# Redesigning a minibinder against nucleoid-associated protein A2V71_04020

Target, nucleoid-associated protein A2V71_04020 (possibly one domain of it): MFDKAKQLYGLQKKARAIQKELKETEVEAKAANGLVSVVFNGEQHIQEVLIDESLLKPENKRDLEKALQQCVAEAISRVQAIASEKMKAIAGDLNIPGM

Starting binder, a 94-residue minibinder: DFSDYAYELFKKLQGEEVAEEFLKELKKAIKSYKKGEIDPNESLYKKLSEASEGMSKEEKEEFKKRAKEYIKEELGDRPFIAAILIFAVNYLVN

Backbone model:
Amino acid sequence: MFDKAKQLYGLQKKARAIQKELKETEVEAKAANGLVSVVFNGEQHIQEVLIDESLLKPENKRDLEKALQQCVAEAISRVQAIASEKMKAIAGDLNIPGM
Amino acid sequence: DFSDYAYELFKKLQGEEVAEEFLKELKKAIKSYKKGEIDPNESLYKKLSEASEGMSKEEKEEFKKRAKEYIKEELGDRPFIAAILIFAVNYLVN
Repeated sequence: MFDKAKQLYGLQKKARAIQKELKETEVEAKAANGLVSVVFNGEQHIQEVLIDESLLKPENKRDLEKALQQCVAEAISRVQAIASEKMKAIAGDLNIPGM
Repeated sequence: DFSDYAYELFKKLQGEEVAEEFLKELKKAIKSYKKGEIDPNESLYKKLSEASEGMSKEEKEEFKKRAKEYIKEELGDRPFIAAILIFAVNYLVN
């Protein structure tokens, strides 16, 4: 007989390990031919924003805004995929339906 | 306030002592989760599972709704932890 509370305790223990791994995982996304980059960790926390000085002029405002939006969207998407893959493996190991 | 709601519900279903213990453990757990820590809390899950057995269908739906809102509000900057907790509430209160 499976105890739901016991299954969730096991899930939480494994999730604790995954979260520590995610804190150490970094994803870098680049745009504007490498002139703009962002780094996010696996918890979706921004770690770094780098903008080449050549883009720090008024005429580049639109290009910079577009590049940042692209970088952030890509980085978040990749981090979410990593976290989803790790949780999917845990759900399979613990036989928890609907994860 | 979710704390007041949960206290009165648990007090009705399981008595004052269990309600007080549930809130104490909930506050401790939320404080830890806000720091980005996931400490296993089997006792909190057991208390919720046991209370759920005494809930009506309407009480279960209201609790899940309020708990989900509370989790999203308190742990908005912890999307991974929030998702785990929302799943746990839905799984236990069913």

No binder described here was made or tested; structures and binding effects alike are computed predictions.

The site is mostly helical. One target helix offers K4, L8, Y9, Q12, A15, R16, Q19 and L22 along its length, and another offers M87, I90, A91 and L94. F2, E43, Q44, H45, I96 and M99 sit in loops around them. The surface is therefore largely greasy, with charged and polar groups scattered through it. Each variant below was compared with the current lead, the best design up to that point.

## I84L

This mutation was in helix 5 of the binder. The starting design could not be placed on the target with confidence, so I84 had no dependable contacts to describe.

The variant was a far better predicted binder and became the current lead. L84 now packed against the target's L11 and M87. Leucine suits such nonpolar neighbors, but so does isoleucine, so the contacts don't explain the size of the gain.

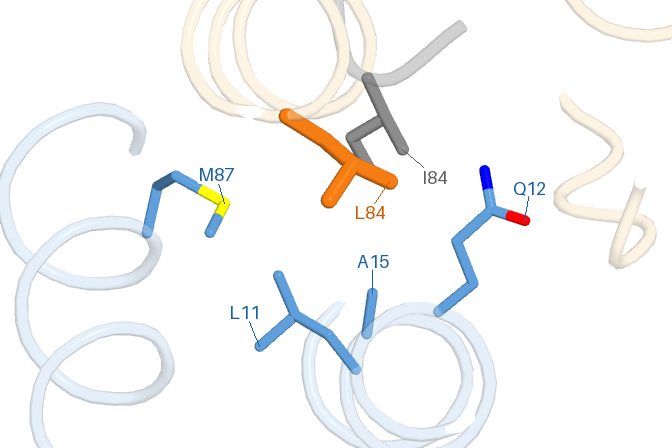
Close-up of I84L with target residues L11, Q12, A15 and M87: old side chain gray, new one orange, target blue. Only one of the repeated predictions is pictured each time, with dashes for its possible hydrogen bonds; the text goes by what most predictions agree on, which may be fewer bonds.

## F80M

F80, also in helix 5, packed against the target's A15, I18, L22, A83, K86 and M87, bridging both target helices. Methionine is nonpolar too, but flexible and without a ring.

Predicted affinity was far lower, and the lead stayed as it was. M80 had no reliably modelled contacts. Losing the aromatic ring probably hurt in this greasy groove.

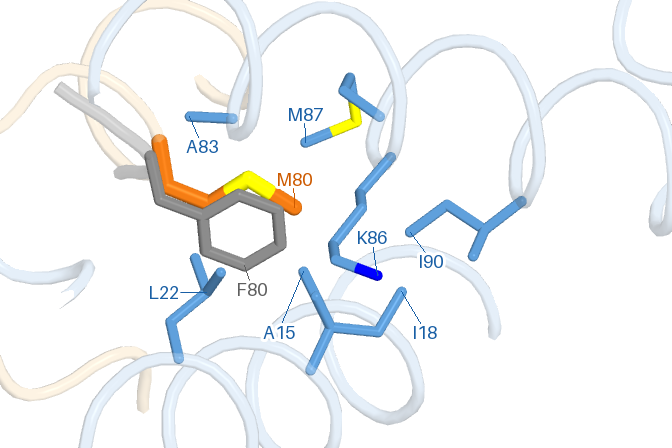
Close-up of F80M with target residues A15, I18, L22, A83, K86, M87 and I90.

## F87L/Y91K

Both mutations were in helix 5. F87 packed on the target's L8, L11, M87, A91, I96 and M99. Y91 packed on K4, L8 and I96, H-bonded to Q7, and made a backbone H-bond to K4.

This pair was expected to reduce affinity greatly, and the lead was kept. No trustworthy interface remained to compare. Placing a positive lysine near the target's K4 may have contributed, but the test can't divide the blame between the two mutations.

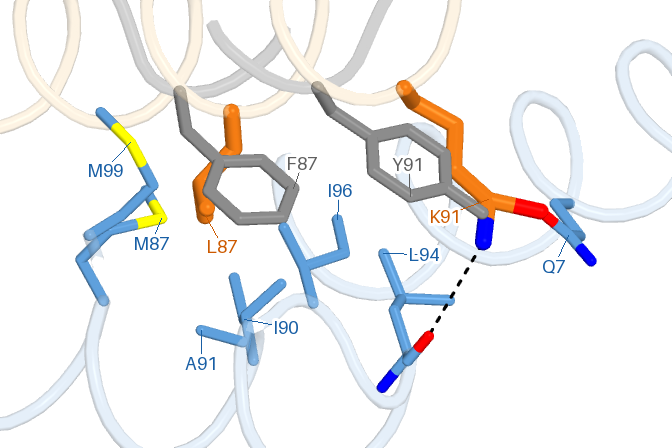
Close-up of F87L/Y91K with target residues Q7, M87, I90, A91, L94, I96 and M99.

## L92D

L92, near the end of helix 5, packed against the target's K4 and L8. Aspartate swapped that nonpolar side chain for a negative one.

The variant was a far poorer predicted binder, so it was not carried forward. D92 had no dependable contacts. An acid might have been drawn to K4, but burying charge beside L8 was probably the larger cost.

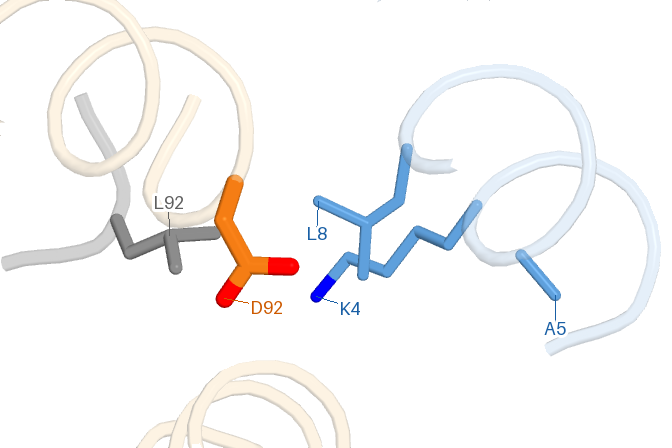
Close-up of L92D with target residues K4, A5 and L8.

## F80I/L84Y

Here F80, with its broad contacts across both target helices, became isoleucine, while L84, which packed on the target's L11 and M87, became tyrosine.

Predicted affinity was lower, and the lead did not change. I80 kept most of the old contacts but lost K86. Y84 packed on L11 and Q12 and H-bonded to the backbone of L8, but no longer touched M87. Elsewhere, the binder's P40 lost R16 and its Y45 lost A5. A smaller, ringless side chain at 80 may have filled the groove less well, though the pair doesn't isolate that effect.

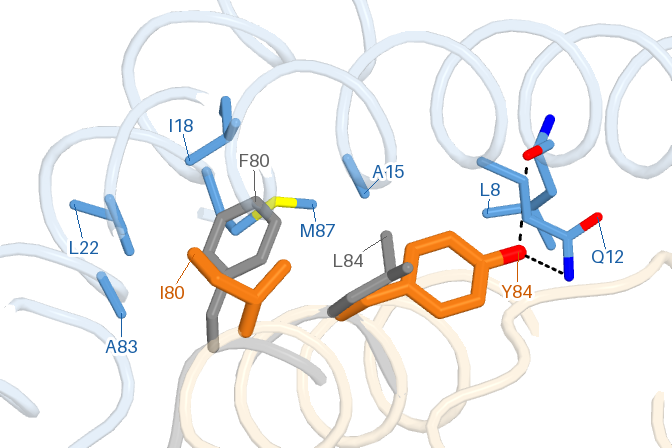
Close-up of F80I/L84Y with target residues L8, Q12, A15, I18, L22, A83 and M87.

## Y91Q

This variant changed only Y91, the helix 5 tyrosine that packed on the target's K4, L8 and I96 and H-bonded to Q7 and K4. Glutamine is polar but lacks the ring.

It was a poorer predicted binder, and the lead stood. Q91 packed only on L8, and both H-bonds were gone. The likely reason is the loss of a side chain that combined aromatic packing with a polar group.

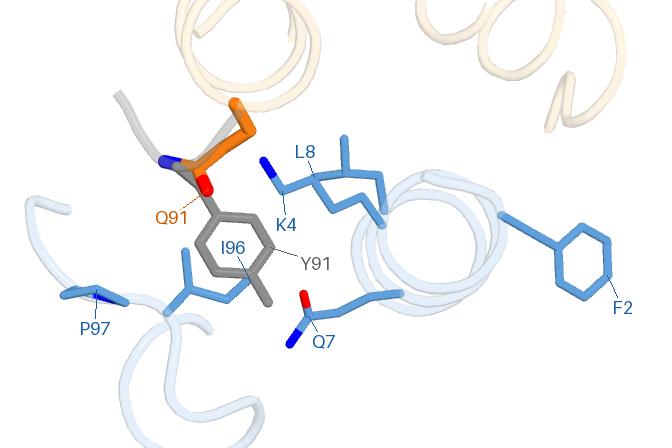
Close-up of Y91Q with target residues F2, K4, Q7, L8, I96 and P97.

## I38L/P79Q

I38, in a binder loop, packed on the target's Q12, A15, R16 and Q19 and made a backbone H-bond to R16. P79, at the start of helix 5, packed on Q44 and Q80.

The pair was expected to reduce affinity, so neither mutation was kept. L38 lost its contact with Q19 and the backbone H-bond to R16. Q79 replaced packing with H-bonds to Q44 and Q80. The extra polar contacts evidently did not compensate, but the separate effects are unknown.

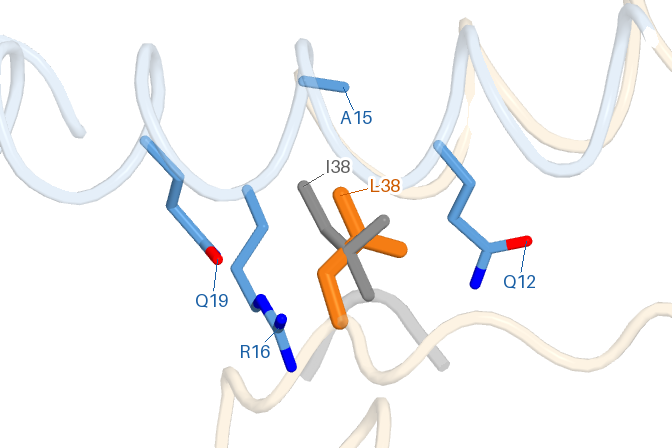
Close-up of I38L with target residues Q12, A15, R16 and Q19.

## S49E

S49, in helix 3, made no steady contact with the target. Glutamate is longer and negatively charged.

The variant was a better predicted binder and became the current lead. E49 packed on the target's F2 and K4, and its side chain H-bonded to the backbone of K4 and A5. The binder's K46 also gained packing on F2 and A5. Attraction between E49 and positive K4 is a plausible contributor.

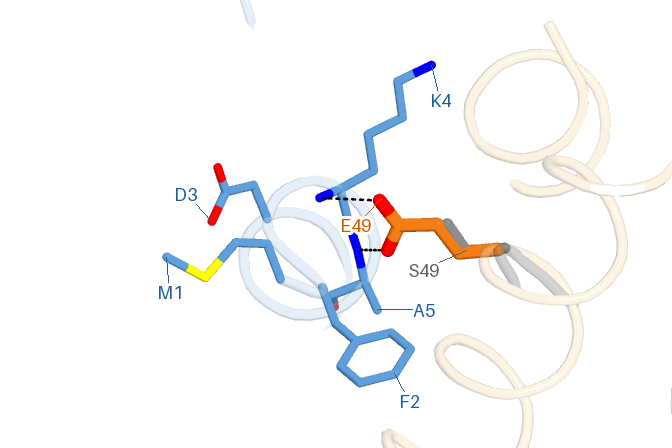
Close-up of S49E with target residues M1, F2, D3, K4 and A5.

## D39A

D39 sat in the same loop as I38, only just reaching the target's Q12 and R16. Alanine removed its charge.

Predicted affinity was essentially unchanged, and the lead was retained. A39 made a backbone H-bond to Q12, while neighboring P40 lost its packing on R16. Those shifts may have offset each other.

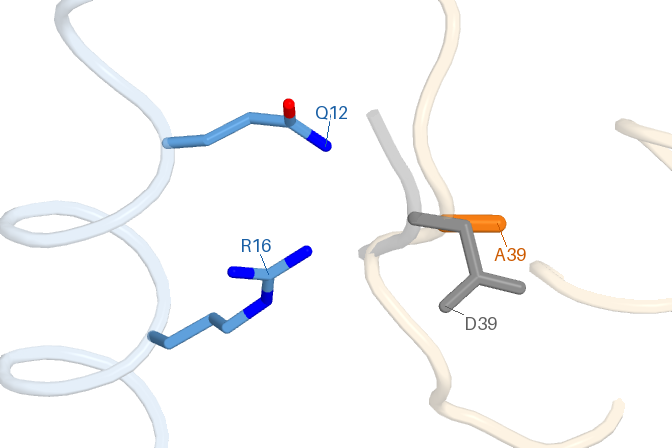
Close-up of D39A with target residues Q12 and R16.

## E42L

E42, in helix 3, packed on the target's Y9. Leucine exchanged its negative charge for a nonpolar side chain.

The mutation was expected to enhance affinity, and the variant became the current lead. L42 packed on A5 and K6 as well as Y9. The binder's Y45 gained Y9, and its L92 gained A5. A nonpolar side chain probably suited A5 and the ring of Y9 better than an acid.

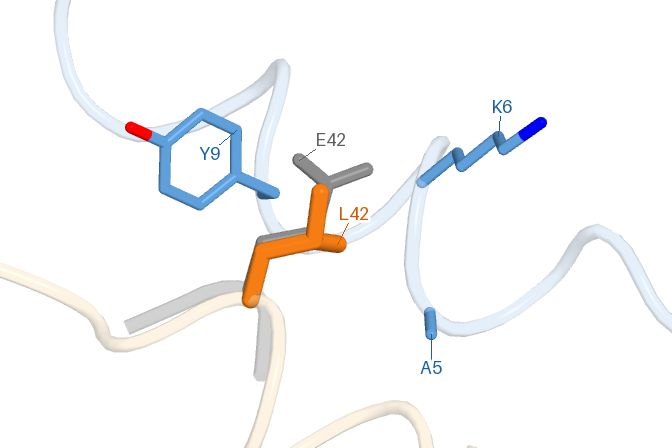
Close-up of E42L with target residues A5, K6 and Y9.

## G36E

G36, in a binder loop, made a backbone H-bond to the target's Q19. Glutamate added a long, negative side chain.

This was a poorer predicted binder, leaving the lead in place. The H-bond to Q19 survived, but E36 lay close to the target's E43. Repulsion between the two negative charges is the likeliest reason.

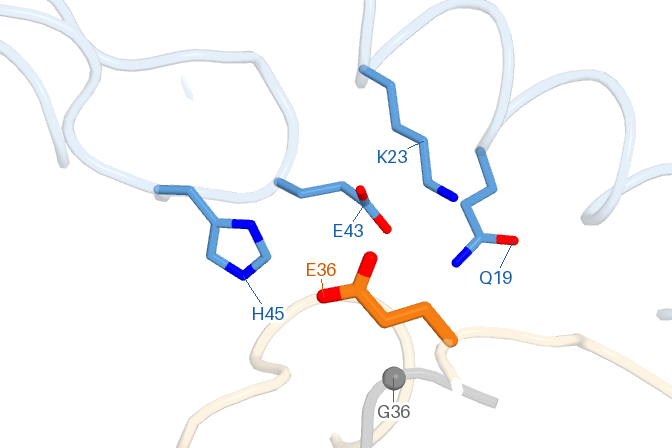
Close-up of G36E with target residues Q19, K23, E43 and H45.

## E49M

E49, the helix 3 glutamate introduced earlier, packed on the target's F2 and K4 and H-bonded to the backbone of K4 and A5. Methionine is nonpolar and uncharged.

Predicted affinity was far lower, and E49 stayed in the lead. M49 made only slight contact with K4 and A5. It could not replace the glutamate's H-bonds or its charge beside K4, which probably explains much of the loss.

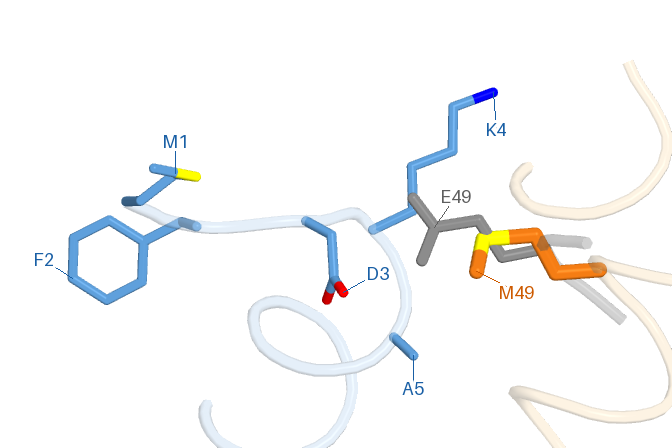
Close-up of E49M with target residues M1, F2, D3, K4 and A5.

## L92F

L92 now packed on the target's K4, A5 and L8. Phenylalanine kept the position nonpolar but made it bulkier.

The variant was a far poorer predicted binder, so L92 remained. F92 lost A5, and the binder's L42 lost K6 and Y9. The larger ring may have fitted poorly here.

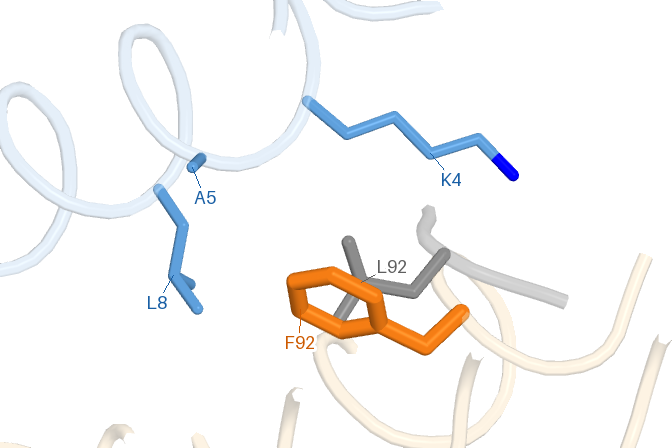
Close-up of L92F with target residues K4, A5 and L8.

## P40T/F87L

P40, in the loop before helix 3, packed on the target's Y9 and Q12. F87, in helix 5, packed on L8, M87, A91 and L94.

Together the mutations gave higher predicted affinity and a new current lead. T40 made a backbone H-bond to Q12, while L87 packed on A91, L94 and I96. The binder's D77 gained a backbone H-bond to H45. Leucine evidently could serve this nonpolar patch, but the gain can't be assigned to either mutation.

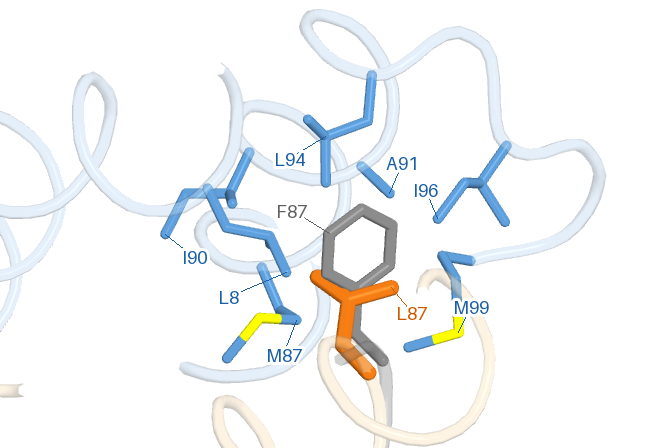
Close-up of F87L with target residues L8, M87, I90, A91, L94, I96 and M99.

## Y33N

Y33, in helix 2, had no steady contact with the target. Asparagine is smaller and more polar.

The predictions showed no real difference, so the lead was unchanged. N33 also made no steady contact, which fits a position away from the interface. The binder's D39 did lose a salt bridge with the target's R16.

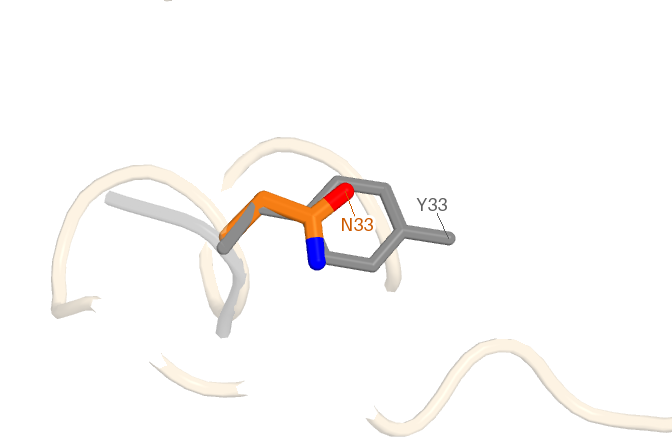
Close-up of Y33N, with no target residue close enough to be drawn.

## L84Y

L84 now packed on the target's A15, M87 and I90. This variant tested tyrosine there alone.

It was predicted to bind about as well as the lead, which was kept. Y84 held A15 and I90 but lost M87. The binder's T40 and Y45 gained H-bonds to Q12, while D39 lost its salt bridge with R16 and G36 its backbone H-bond to Q19. These gains and losses may have roughly balanced.

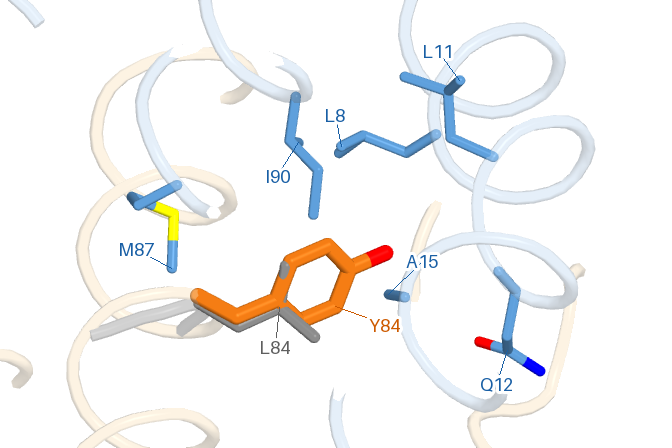
Close-up of L84Y with target residues L8, L11, Q12, A15, M87 and I90.

## The final design

The P40T/F87L variant finished as the overall best, carrying I84L, S49E, E42L, P40T and F87L. It was a far better predicted binder than the start, with a confidently modelled interface.

Final binder: DFSDYAYELFKKLQGEEVAEEFLKELKKAIKSYKKGEIDTNLSLYKKLEEASEGMSKEEKEEFKKRAKEYIKEELGDRPFIAALLILAVNYLVN

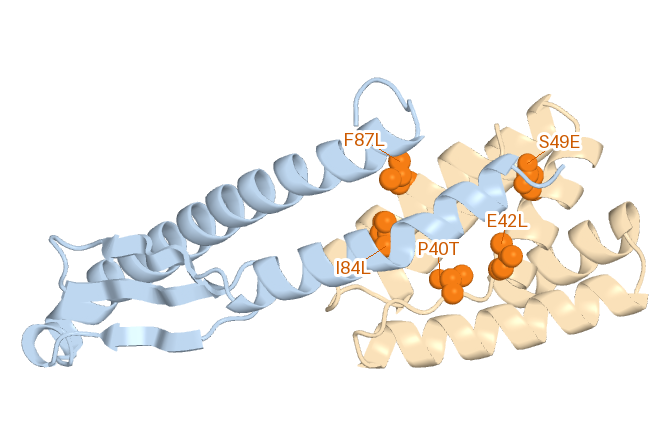
The whole final complex, target pale blue and binder pale orange, with side chains that differ from the start as orange spheres.

## What this target wants from a binder

The predictions favor a mostly nonpolar helix 5 lying against both target helices. Position 80 wants phenylalanine: methionine was much worse, and isoleucine was worse in a pair. Position 84 accepts leucine or tyrosine. Position 92 wants leucine, neither charged nor bulkier. Y91 is worth keeping for its mix of packing and H-bonding. Leucine at 87 works in the final design, though its own effect was never isolated.

Helix 3 needs two kinds of side chain: nonpolar at 42, facing A5 and Y9, and glutamate at 49, beside K4. In the loop before it, I38 and the backbone H-bonds of G36 and T40 help hold the Q12 to Q19 stretch. D39 can pair with R16, but alanine there cost little.

Above all, avoid negative charge near E43, acids against L8, and the loss of aromatic rings at 80 and 91.